User: The target is the 13 kDa ribonucleoprotein-associated protein from Eremothecium gossypii.

Target sequence: MSSTPNPKAFPLADAALTQQILDVVQQASNMRQLKKGANEATKTLNRGISEFIIMAADCEPIEILLHLPLLCEDKNVPYVFVPSRVALGRACGVSRPVIAASITTNDASAIKSQIYAVKDKIETLLI

Starting antibody Fv, with heavy (HC) and light (LC) chains each numbered sequentially: VH: QVQLQESGPGLVAPSQSLSITCTVSGFSLARRRINWVRQPPGKGLEWLGMISRLGREFYNSALKSRLSISKDNSKSQVFLKMNSLHTDDTARYYCARQFTQYFDYWGQGTTLTVSS VL: DIVLTQSPASLSASVGETVTITCRASGNIYHRLAWYQQKQGKSPQLLVYYGDVLADGVPSRFSGSGSGTQYSLKINSLQPDDFGSYYCQHSLDTPYTFGGGTKLEIK

Predicted starting complex, target first:
């Protein structure tokens, strides 16, 4: 049973964008372009290697994630919430919930265009 | 239609202060970063600073002590203030909207001349 | 602060030629690079972002490339409308900086 998304989880991806994001997360995991966890996401932001950040809206307490939107704004990195930490965990290739993940930069990535499409779609959620 | 429009005093004496207003339309100022860029006559572009969606301010390192950026989301206005003007501050001043990691819309710019 | 060095500073070329403008960053900017065109008396206009993604409405004769610290803008089959100044700009982290510009004159 999934939790109701927290209203502080902004922006929240709709169902179609959520599936697109989770597909990219899965592919990034397979290509070793993924870091899992709030601490690892923070490190990628500080190093300048994050393409975008995914967080789970059903994280409790959500306050453990809320430094990430602020850091993303400072670092000019797109960020988005998806509804379920369980679904995010599965996309990351693990059987446990994942509350935050970072897609990392790879100059030669085969999924580069998919990553860029998600980055641009996330920005449009902020209108 | 996304639009940005700068307005400022045109001519200011050295040592005085500048205030330029960027008025935006066609998008929510609460949802986009706004950057300020200037261009001295015949020279290149120089980034001055940015105000984030959440109201945080970032500045050119060399000019930080003289710059202030603020905004009023309800009026769709962003303000650039610069103190202790020099003749070297003569330039065309632009505001620009940021979309992810690039500036997709620019104002037409307003010219500031600093002269006694 | 990341410094962007553009070359050449100015360039003359004939219609139909191919030209390349380069932008070197003082540190890795991880494809956070944009190219802008500025025609005389006008505001800059976006050409390329993310290092190699062409902005909407920009002719396909423009292309960006590069990675790490070295980036290029290429203009194939130069047209009279392409004259003006070109600037690279990074958005890795503040302060954002611009290259010094390249003035392109069509013969």
């Amino acid at each position: 049973m999934s939790s109701t998304p927290n209203p502080k989880a902004f922006p929240l991806a709709d169902a179609a964008l959520t599936q697109q994001i989770l597909d990219v997360v899965q592919q990034a995991s397979n290509m070793r372009q993924l870091k899992k966890g709030a601490n690892e996401a923070t490190k990628t932001l500080n190093r300048g290697i994050s393409e975008f950040i995914i967080m789970a809206a059903d994280c409790e307490p959500i306050e453990i994630l809320l430094h990430l939107p602020l850091l993303c704004e400072d670092k000019n990195v797109p960020y988005v919430f998806v509804p379920s930490r369980v679904a995010l965990g599965r996309a990351c290739g693990v059987s446990r919930p994942v509350i935050a993940a970072s897609i990392t930069t790879n100059d030669a990535s085969a999924i580069k265009s998919q990553i860029y499409a998600v980055k641009d779609k996330i920005e449009t959620l902020l209108i | 239609q996304v639009q940005l429009q700068e307005s400022g005093p045109g001519l200011v004496a050295p040592s005085q202060s500048l205030s330029i207003t960027c008025t935006v339309s066609g998008f929510s100022l609460a949802r986009r970063r706004i950057n300020w860029v200037r261009q001295p006559p015949g020279k290149g572009l120089e980034w001055l600073g940015m105000i984030s969606r959440l109201g945080r301010e970032f500045y050119n390192s060399a000019l930080k002590s003289r710059l202030s950026i603020s905004k009023d989301n309800s009026k769709s206005q962003v303000f650039l203030k610069m103190n202790s003007l020099h003749t070297d501050d003569t330039a065309r001043y632009y505001c620009a909207r940021q979309f992810t990691q690039y500036f997709d819309y620019w104002g037409q710019g307003t010219t500031l001349t600093v002269s006694s | 602060d990341i410094v962007l060095t553009q070359s050449p500073a100015s360039l003359s070329a004939s219609v139909g030629e191919t030209v390349t403008i380069t932008c070197r960053a003082s540190g890795n900017i991880y494809h956070r690079l944009a190219w802008y065109q500025q025609k005389q008396g006008k505001s800059p206009q976006l050409l390329v972002y993310y290092g190699d993604v062409l902005a909407d409405g920009v002719p396909s004769r423009f292309s960006g490339s590069g990675s790490g610290t070295q980036y290029s803008l290429k203009i194939n089959s130069l047209q009279p409308d392409d004259f003006g100044s070109y600037y690279c700009q990074h958005s890795l982290d503040t302060p954002y900086t611009f290259g010094g510009g390249t003035k392109l004159e069509i013969k």

Reply: All structures and outcomes here come from computational prediction, with no lab measurement behind them.

User: I need a binder at least as good as the starting reference. Is the mutant with LC His31 to Asn and LC Ser91 to Thr predicted to clear that bar?

Reply: Yes, and to surpass it, so it becomes the reference. In CDR-L1, Asn31 keeps histidine's hydrogen bond to target Tyr116 but loses the one to Asp107. Position 91 in CDR-L3 only grazes target Asn76 either way, and LC Asp93 loses its salt bridge to target Lys75. These contacts don't explain the gain, and neither mutation can take sole credit.

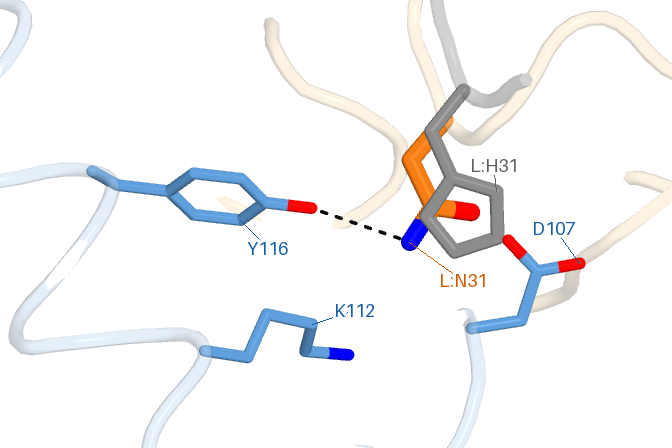
LC His31 to Asn near target Asp107, Lys112 and Tyr116, with the old side chain gray, the new one orange and target residues blue. The close-ups each come from a single predicted structure, whose polar contacts are dashed; some don't hold up in repeat predictions, and the text doesn't count them.

User: Is HC Gln101 to Tyr predicted to be beneficial, detrimental or neutral?

Reply: Detrimental. This CDR-H3 glutamine hydrogen-bonds to target Lys119 and the backbone of Asn76. Tyrosine keeps those bonds and adds packing against both residues, so the contacts offer no clear reason for the drop. The site may suit a slimmer, more flexible side chain.

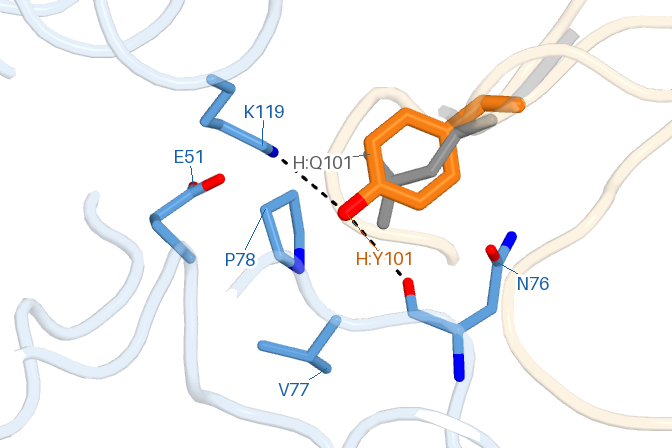
HC Gln101 to Tyr near target Asn76, Pro78 and Lys119.

User: Do LC Tyr30 to Arg and LC Tyr96 to Lys together bring about stronger predicted binding?

Reply: No, predicted binding weakens sharply, and the mutant cannot be placed reliably on the target. In the reference, Tyr30 in CDR-L1 rests against target loop residues Ile49 and Thr105, while Tyr96 in CDR-L3 just brushes Asn76. Replacing rings with flexible, charged side chains may cost packing, but either mutation could be responsible.

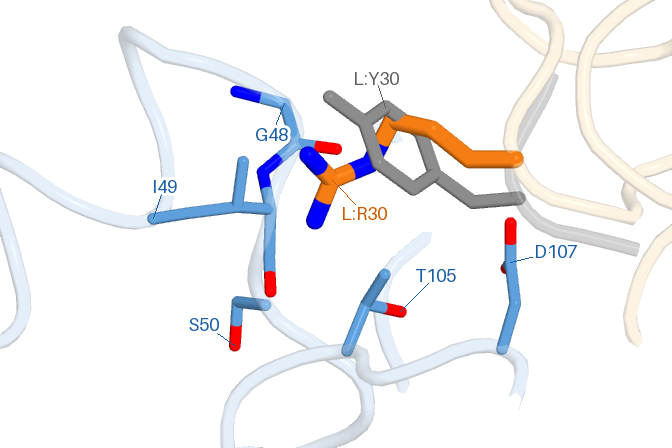
LC Tyr30 to Arg, laid onto the reference pose, near target Ile49 and Thr105.

User: Is LC Arg32 to Asn expected to at least match the reference?

Reply: No, it falls short. This CDR-L1 arginine hydrogen-bonds to the backbone of target Ser50 and forms a salt bridge with Glu51 on a strand. The shorter, neutral asparagine loses both and only skims target Lys119. Arginine's reach and charge apparently outweigh any repulsion from that lysine.

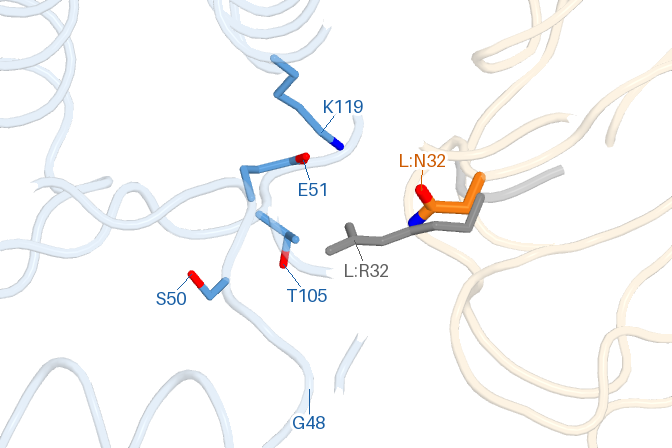
LC Arg32 to Asn near target Ser50, Glu51 and Lys119.

User: Which predicted label fits HC Phe99 to Lys with LC Tyr50 to Phe: beneficial, detrimental or neutral?

Reply: Detrimental. Phe99 in CDR-H3 lies across target Asp120, Glu123 and Thr124 on a helix, whereas lysine packs only against Glu123 and forms no salt bridge. In CDR-L2, Phe50 still packs against target Tyr116 and Lys119 but lacks the hydroxyl that bonds to Asp120. Either loss could contribute.

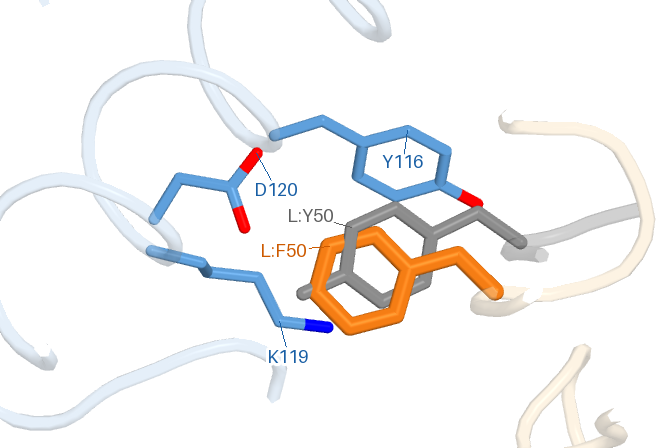
LC Tyr50 to Phe near target Tyr116, Lys119 and Asp120.

User: Does HC Arg56 to Gly with LC Tyr30 to Arg strengthen predicted binding?

Reply: No, it is predicted to be much weaker, with no dependable bound arrangement. Glycine removes the CDR-H2 side chain that pairs with target Asp74, and the ring against target Ile49 and Thr105 goes too. Both mutants carrying LC Arg30 fare this way, which casts suspicion on it without isolating it.

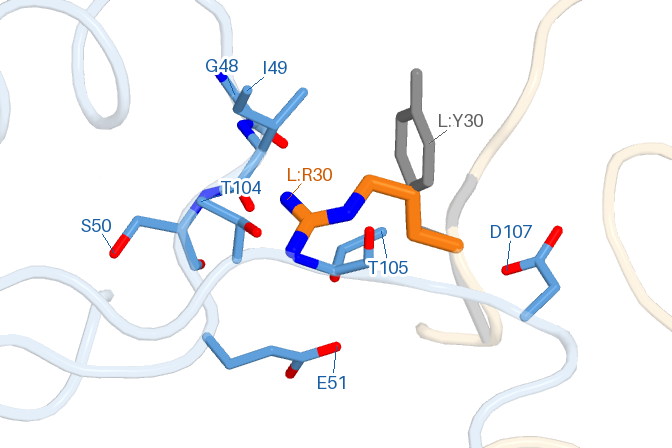
LC Tyr30 to Arg, overlaid on the reference pose, near target Ile49, Thr105 and Asp107.

User: Is the mutant with HC Gln101 to His and LC Tyr50 to Trp predicted to be at least as good as the reference?

Reply: No, it falls far short. His101 still hydrogen-bonds to target Asn76 and Lys119, though no longer to the Asn76 backbone. Trp50 packs against target Tyr116 and Lys119 but loses the bond to Asp120, and LC Val53 comes away from Tyr116. Bulkier rings may fit poorly around Lys119, though their effects can't be separated.

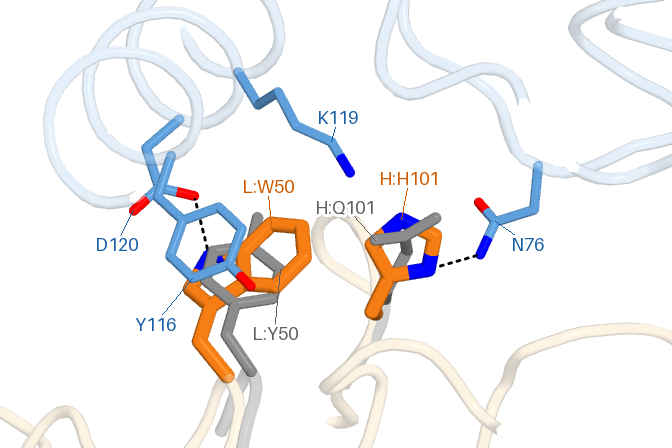
LC Tyr50 to Trp and HC Gln101 to His near target Asn76, Tyr116, Lys119 and Asp120.

User: How do the predictions label LC Tyr50 to Phe alone?

Reply: Detrimental. The ring keeps its packing, but the hydrogen bond to target Asp120 disappears. HC Tyr102 picks up a bond to that aspartate, while HC Phe99 loses contact with target Thr124 and HC Thr100 loses its backbone bond to Asn76. Since only a hydroxyl is removed, that group probably helps seat the binder against the helix.

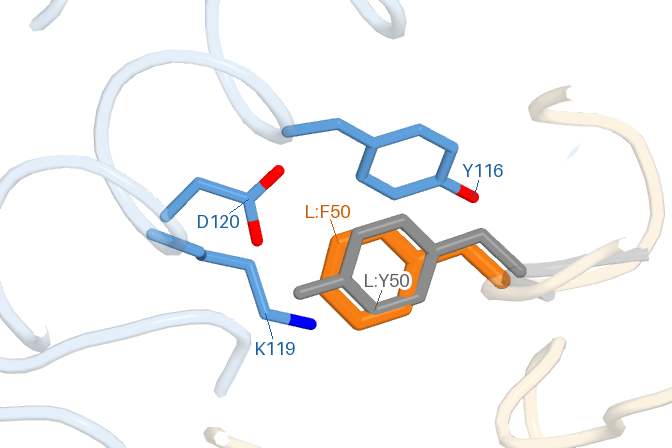
LC Tyr50 to Phe beside target Tyr116, Lys119 and Asp120.

User: Do HC Arg31 to Ala and LC Asp52 to Gly together give stronger predicted binding?

Reply: Yes, stronger binding is predicted, and this mutant becomes the reference. In CDR-H1, Ala31 keeps arginine's packing against target Leu126 and Ile127 but no longer reaches Phe10. In CDR-L2, Gly52 gives up a salt bridge to target Lys112. A small nonpolar residue may suit the target's hydrophobic tail, but the contacts show only losses and don't reveal which mutation helps.

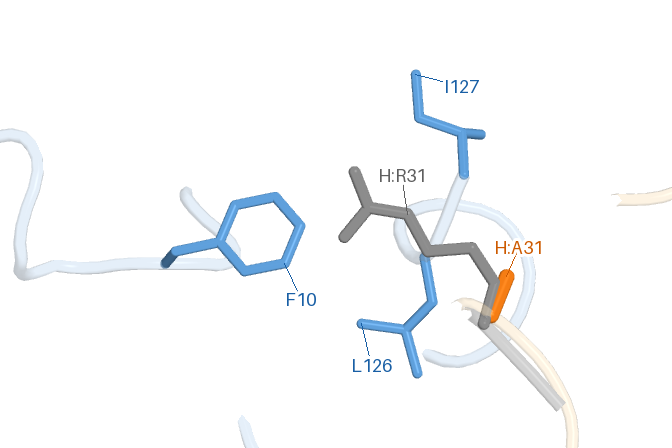
HC Arg31 to Ala near target Phe10, Leu126 and Ile127.

User: Is HC Ser52 to Thr predicted to meet the bar the reference sets?

Reply: Yes, it roughly matches it, but isn't carried forward. This CDR-H2 serine has no lasting contact with the target, and threonine only grazes Glu73. HC Phe58 gains packing against target Asp74, yet the added methyl group seems to matter little.

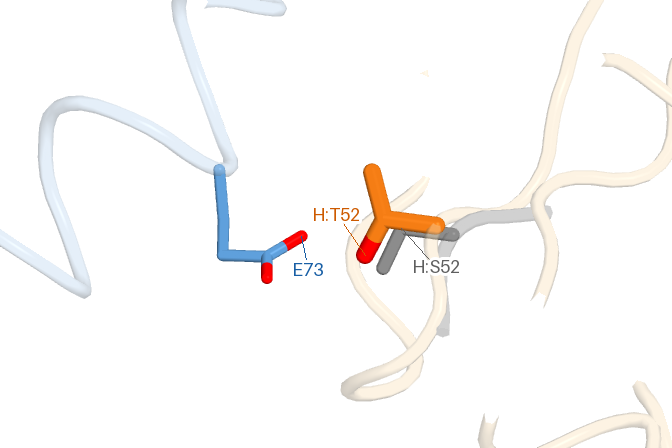
HC Ser52 to Thr near target Glu73.

User: Choose one predicted label for HC Arg53 to Asn with HC Tyr102 to Leu: beneficial, detrimental or neutral.

Reply: Detrimental, by a wide margin. Arg53 in CDR-H2 forms salt bridges with target Glu73 and Glu123 and packs against Leu126, whereas asparagine hardly reaches Glu73. In CDR-H3, Leu102 loses only a faint contact with target Asp120. Losing the charge that links the glutamates is the likelier cause, though it isn't isolated.

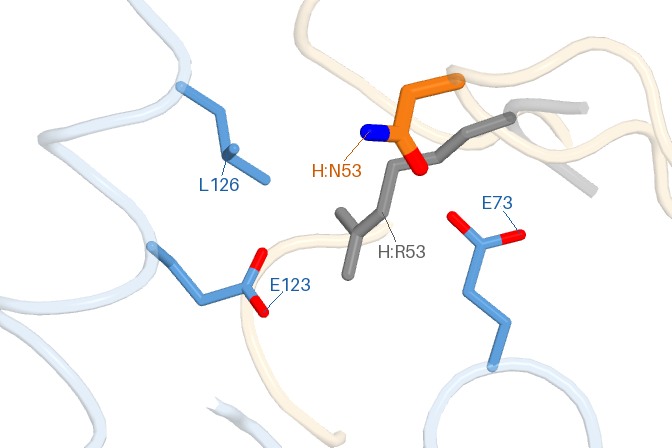
HC Arg53 to Asn near target Glu73, Glu123 and Leu126.

User: Does HC Arg33 to Tyr with HC Arg53 to Lys lead to stronger predicted binding?

Reply: No, predicted binding weakens. Arg33 in CDR-H1 engages target Glu73 through both a salt bridge and a backbone hydrogen bond, and also bonds to Asn76. Tyrosine merely packs against Glu73. Lys53 stays positive but lies against target Tyr79 and bridges neither glutamate. Arginine's broad, forked tip may matter as well as its charge, though the mutations come together.

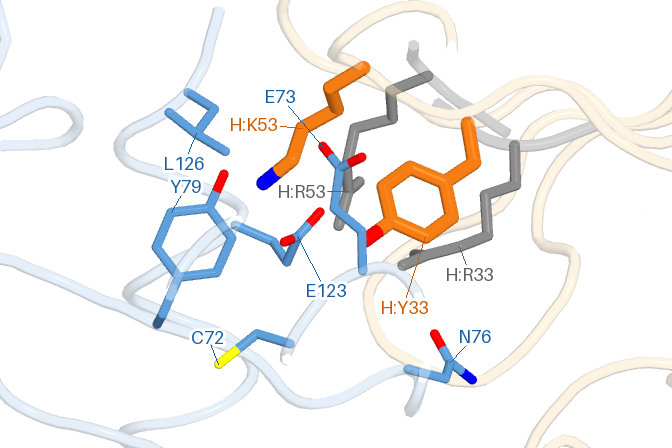
HC Arg53 to Lys and HC Arg33 to Tyr near target Glu73, Asn76, Tyr79 and Glu123.

User: Is HC Tyr102 to Arg expected to be at least as good as the reference?

Reply: Yes, it surpasses it and becomes the reference. Where tyrosine only brushes target Asp120, arginine forms a salt bridge. HC Arg33 also gains a bridge to target Glu123, and LC Asp93 one to Lys75. These charge pairs plausibly outweigh the hydrogen bonds lost by HC Gln98, HC Thr100 and LC Tyr49.

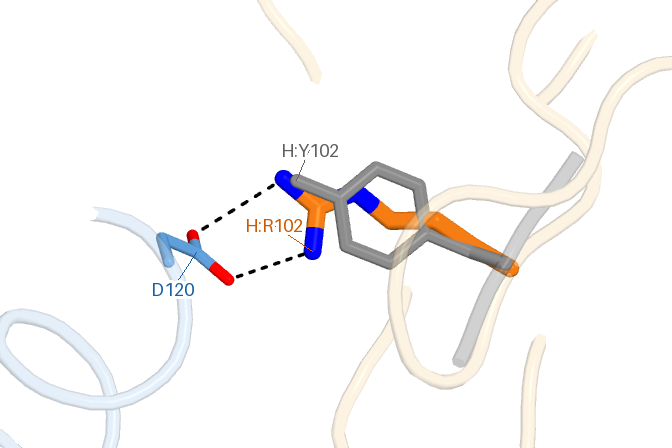
HC Tyr102 to Arg near target Asp120.

User: Is HC Ser28 to Asn predicted to be beneficial, detrimental or neutral?

Reply: Neutral, so the reference keeps serine. Ser28 in CDR-H1 scarcely meets Ile127, the target's last residue, while asparagine packs against it and hydrogen-bonds to its backbone. Contacts with a potentially mobile chain end may be worth little.

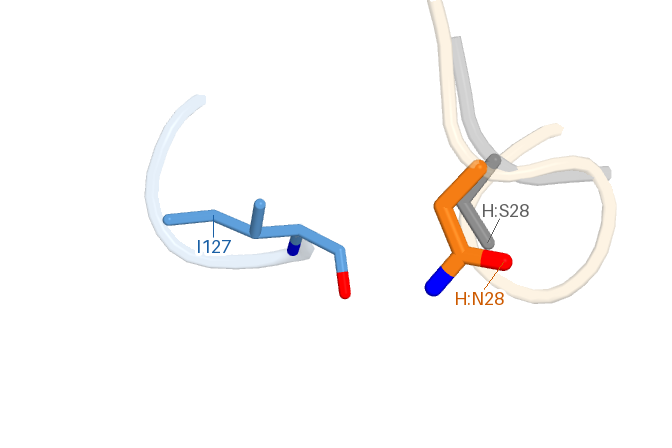
HC Ser28 to Asn near target Ile127.

User: Does HC Arg102 to Phe bring about stronger predicted binding?

Reply: No, weaker binding is predicted. Phenylalanine, like the earlier tyrosine, only skims target Asp120. The salt bridges gained with arginine disappear, and the hydrogen bonds lost with it return. This reversal supports the idea that a positive charge suits this position better than a ring.

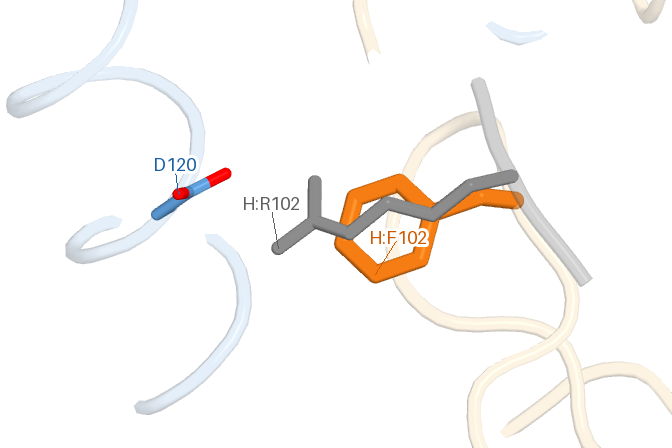
HC Arg102 to Phe near target Asp120.

User: Is the mutant with HC Phe99 to Leu and LC Tyr50 to Arg predicted to hold its own against the reference?

Reply: No, it falls far below it. Leu99 gives up phenylalanine's broad packing on the helix and just grazes target Glu123. Arg50 still packs against target Tyr116 and forms a salt bridge with Asp120, but brings its charge close to Lys119. HC Arg33 and Arg53 also lose their bridges to Glu123. Lost packing and charge repulsion may both contribute.

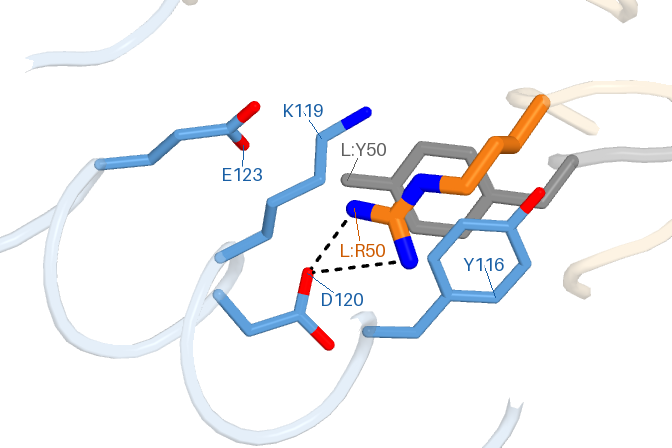
LC Tyr50 to Arg near target Tyr116, Lys119, Asp120 and Glu123.

User: Which design is best overall, and what does this target want from a binder?

Reply: The best carries HC Arg31 to Ala, HC Tyr102 to Arg, LC His31 to Asn, LC Ser91 to Thr and LC Asp52 to Gly. Its interface is modelled with confidence, and it is predicted to be far better than the start.

Final sequence: VH: QVQLQESGPGLVAPSQSLSITCTVSGFSLAARRINWVRQPPGKGLEWLGMISRLGREFYNSALKSRLSISKDNSKSQVFLKMNSLHTDDTARYYCARQFTQRFDYWGQGTTLTVSS VL: DIVLTQSPASLSASVGETVTITCRASGNIYNRLAWYQQKQGKSPQLLVYYGGVLADGVPSRFSGSGSGTQYSLKINSLQPDDFGSYYCQHTLDTPYTFGGGTKLEIK

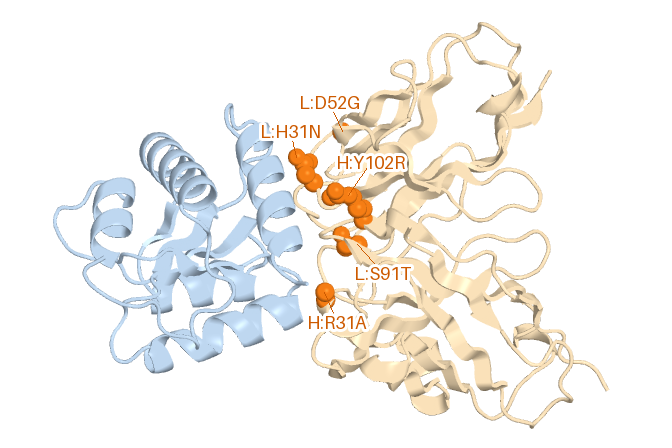
The whole final complex, with the target pale blue, the binder pale orange and side chains that differ from the start as orange spheres.

The predictions favor arginines facing the target's acidic residues: HC Arg33 and Arg53 at Glu73 and Glu123, HC Arg102 at Asp120, and LC Arg32 at Glu51. HC Arg56 pairs similarly with Asp74. Single mutations support HC Arg102 and LC Arg32, while evidence for the others comes from paired changes.

They also favor LC Tyr50, with its ring against target Tyr116 and Lys119 and its hydroxyl on Asp120, and the slender HC Gln101 between target Asn76 and Lys119. Less certainly, they favor aromatic packing by HC Phe99 along the helix and by LC Tyr30 against target Ile49 and Thr105. Smaller residues at HC 31, LC 31 and LC 52 are compatible with the improvements.

The changes to avoid, by these predictions, are replacing those arginines or aromatics, putting a ring at HC 101, and probably adding positive charge at LC 50 beside target Lys119. Extra contacts at HC 28 or HC 52 bring no clear predicted gain.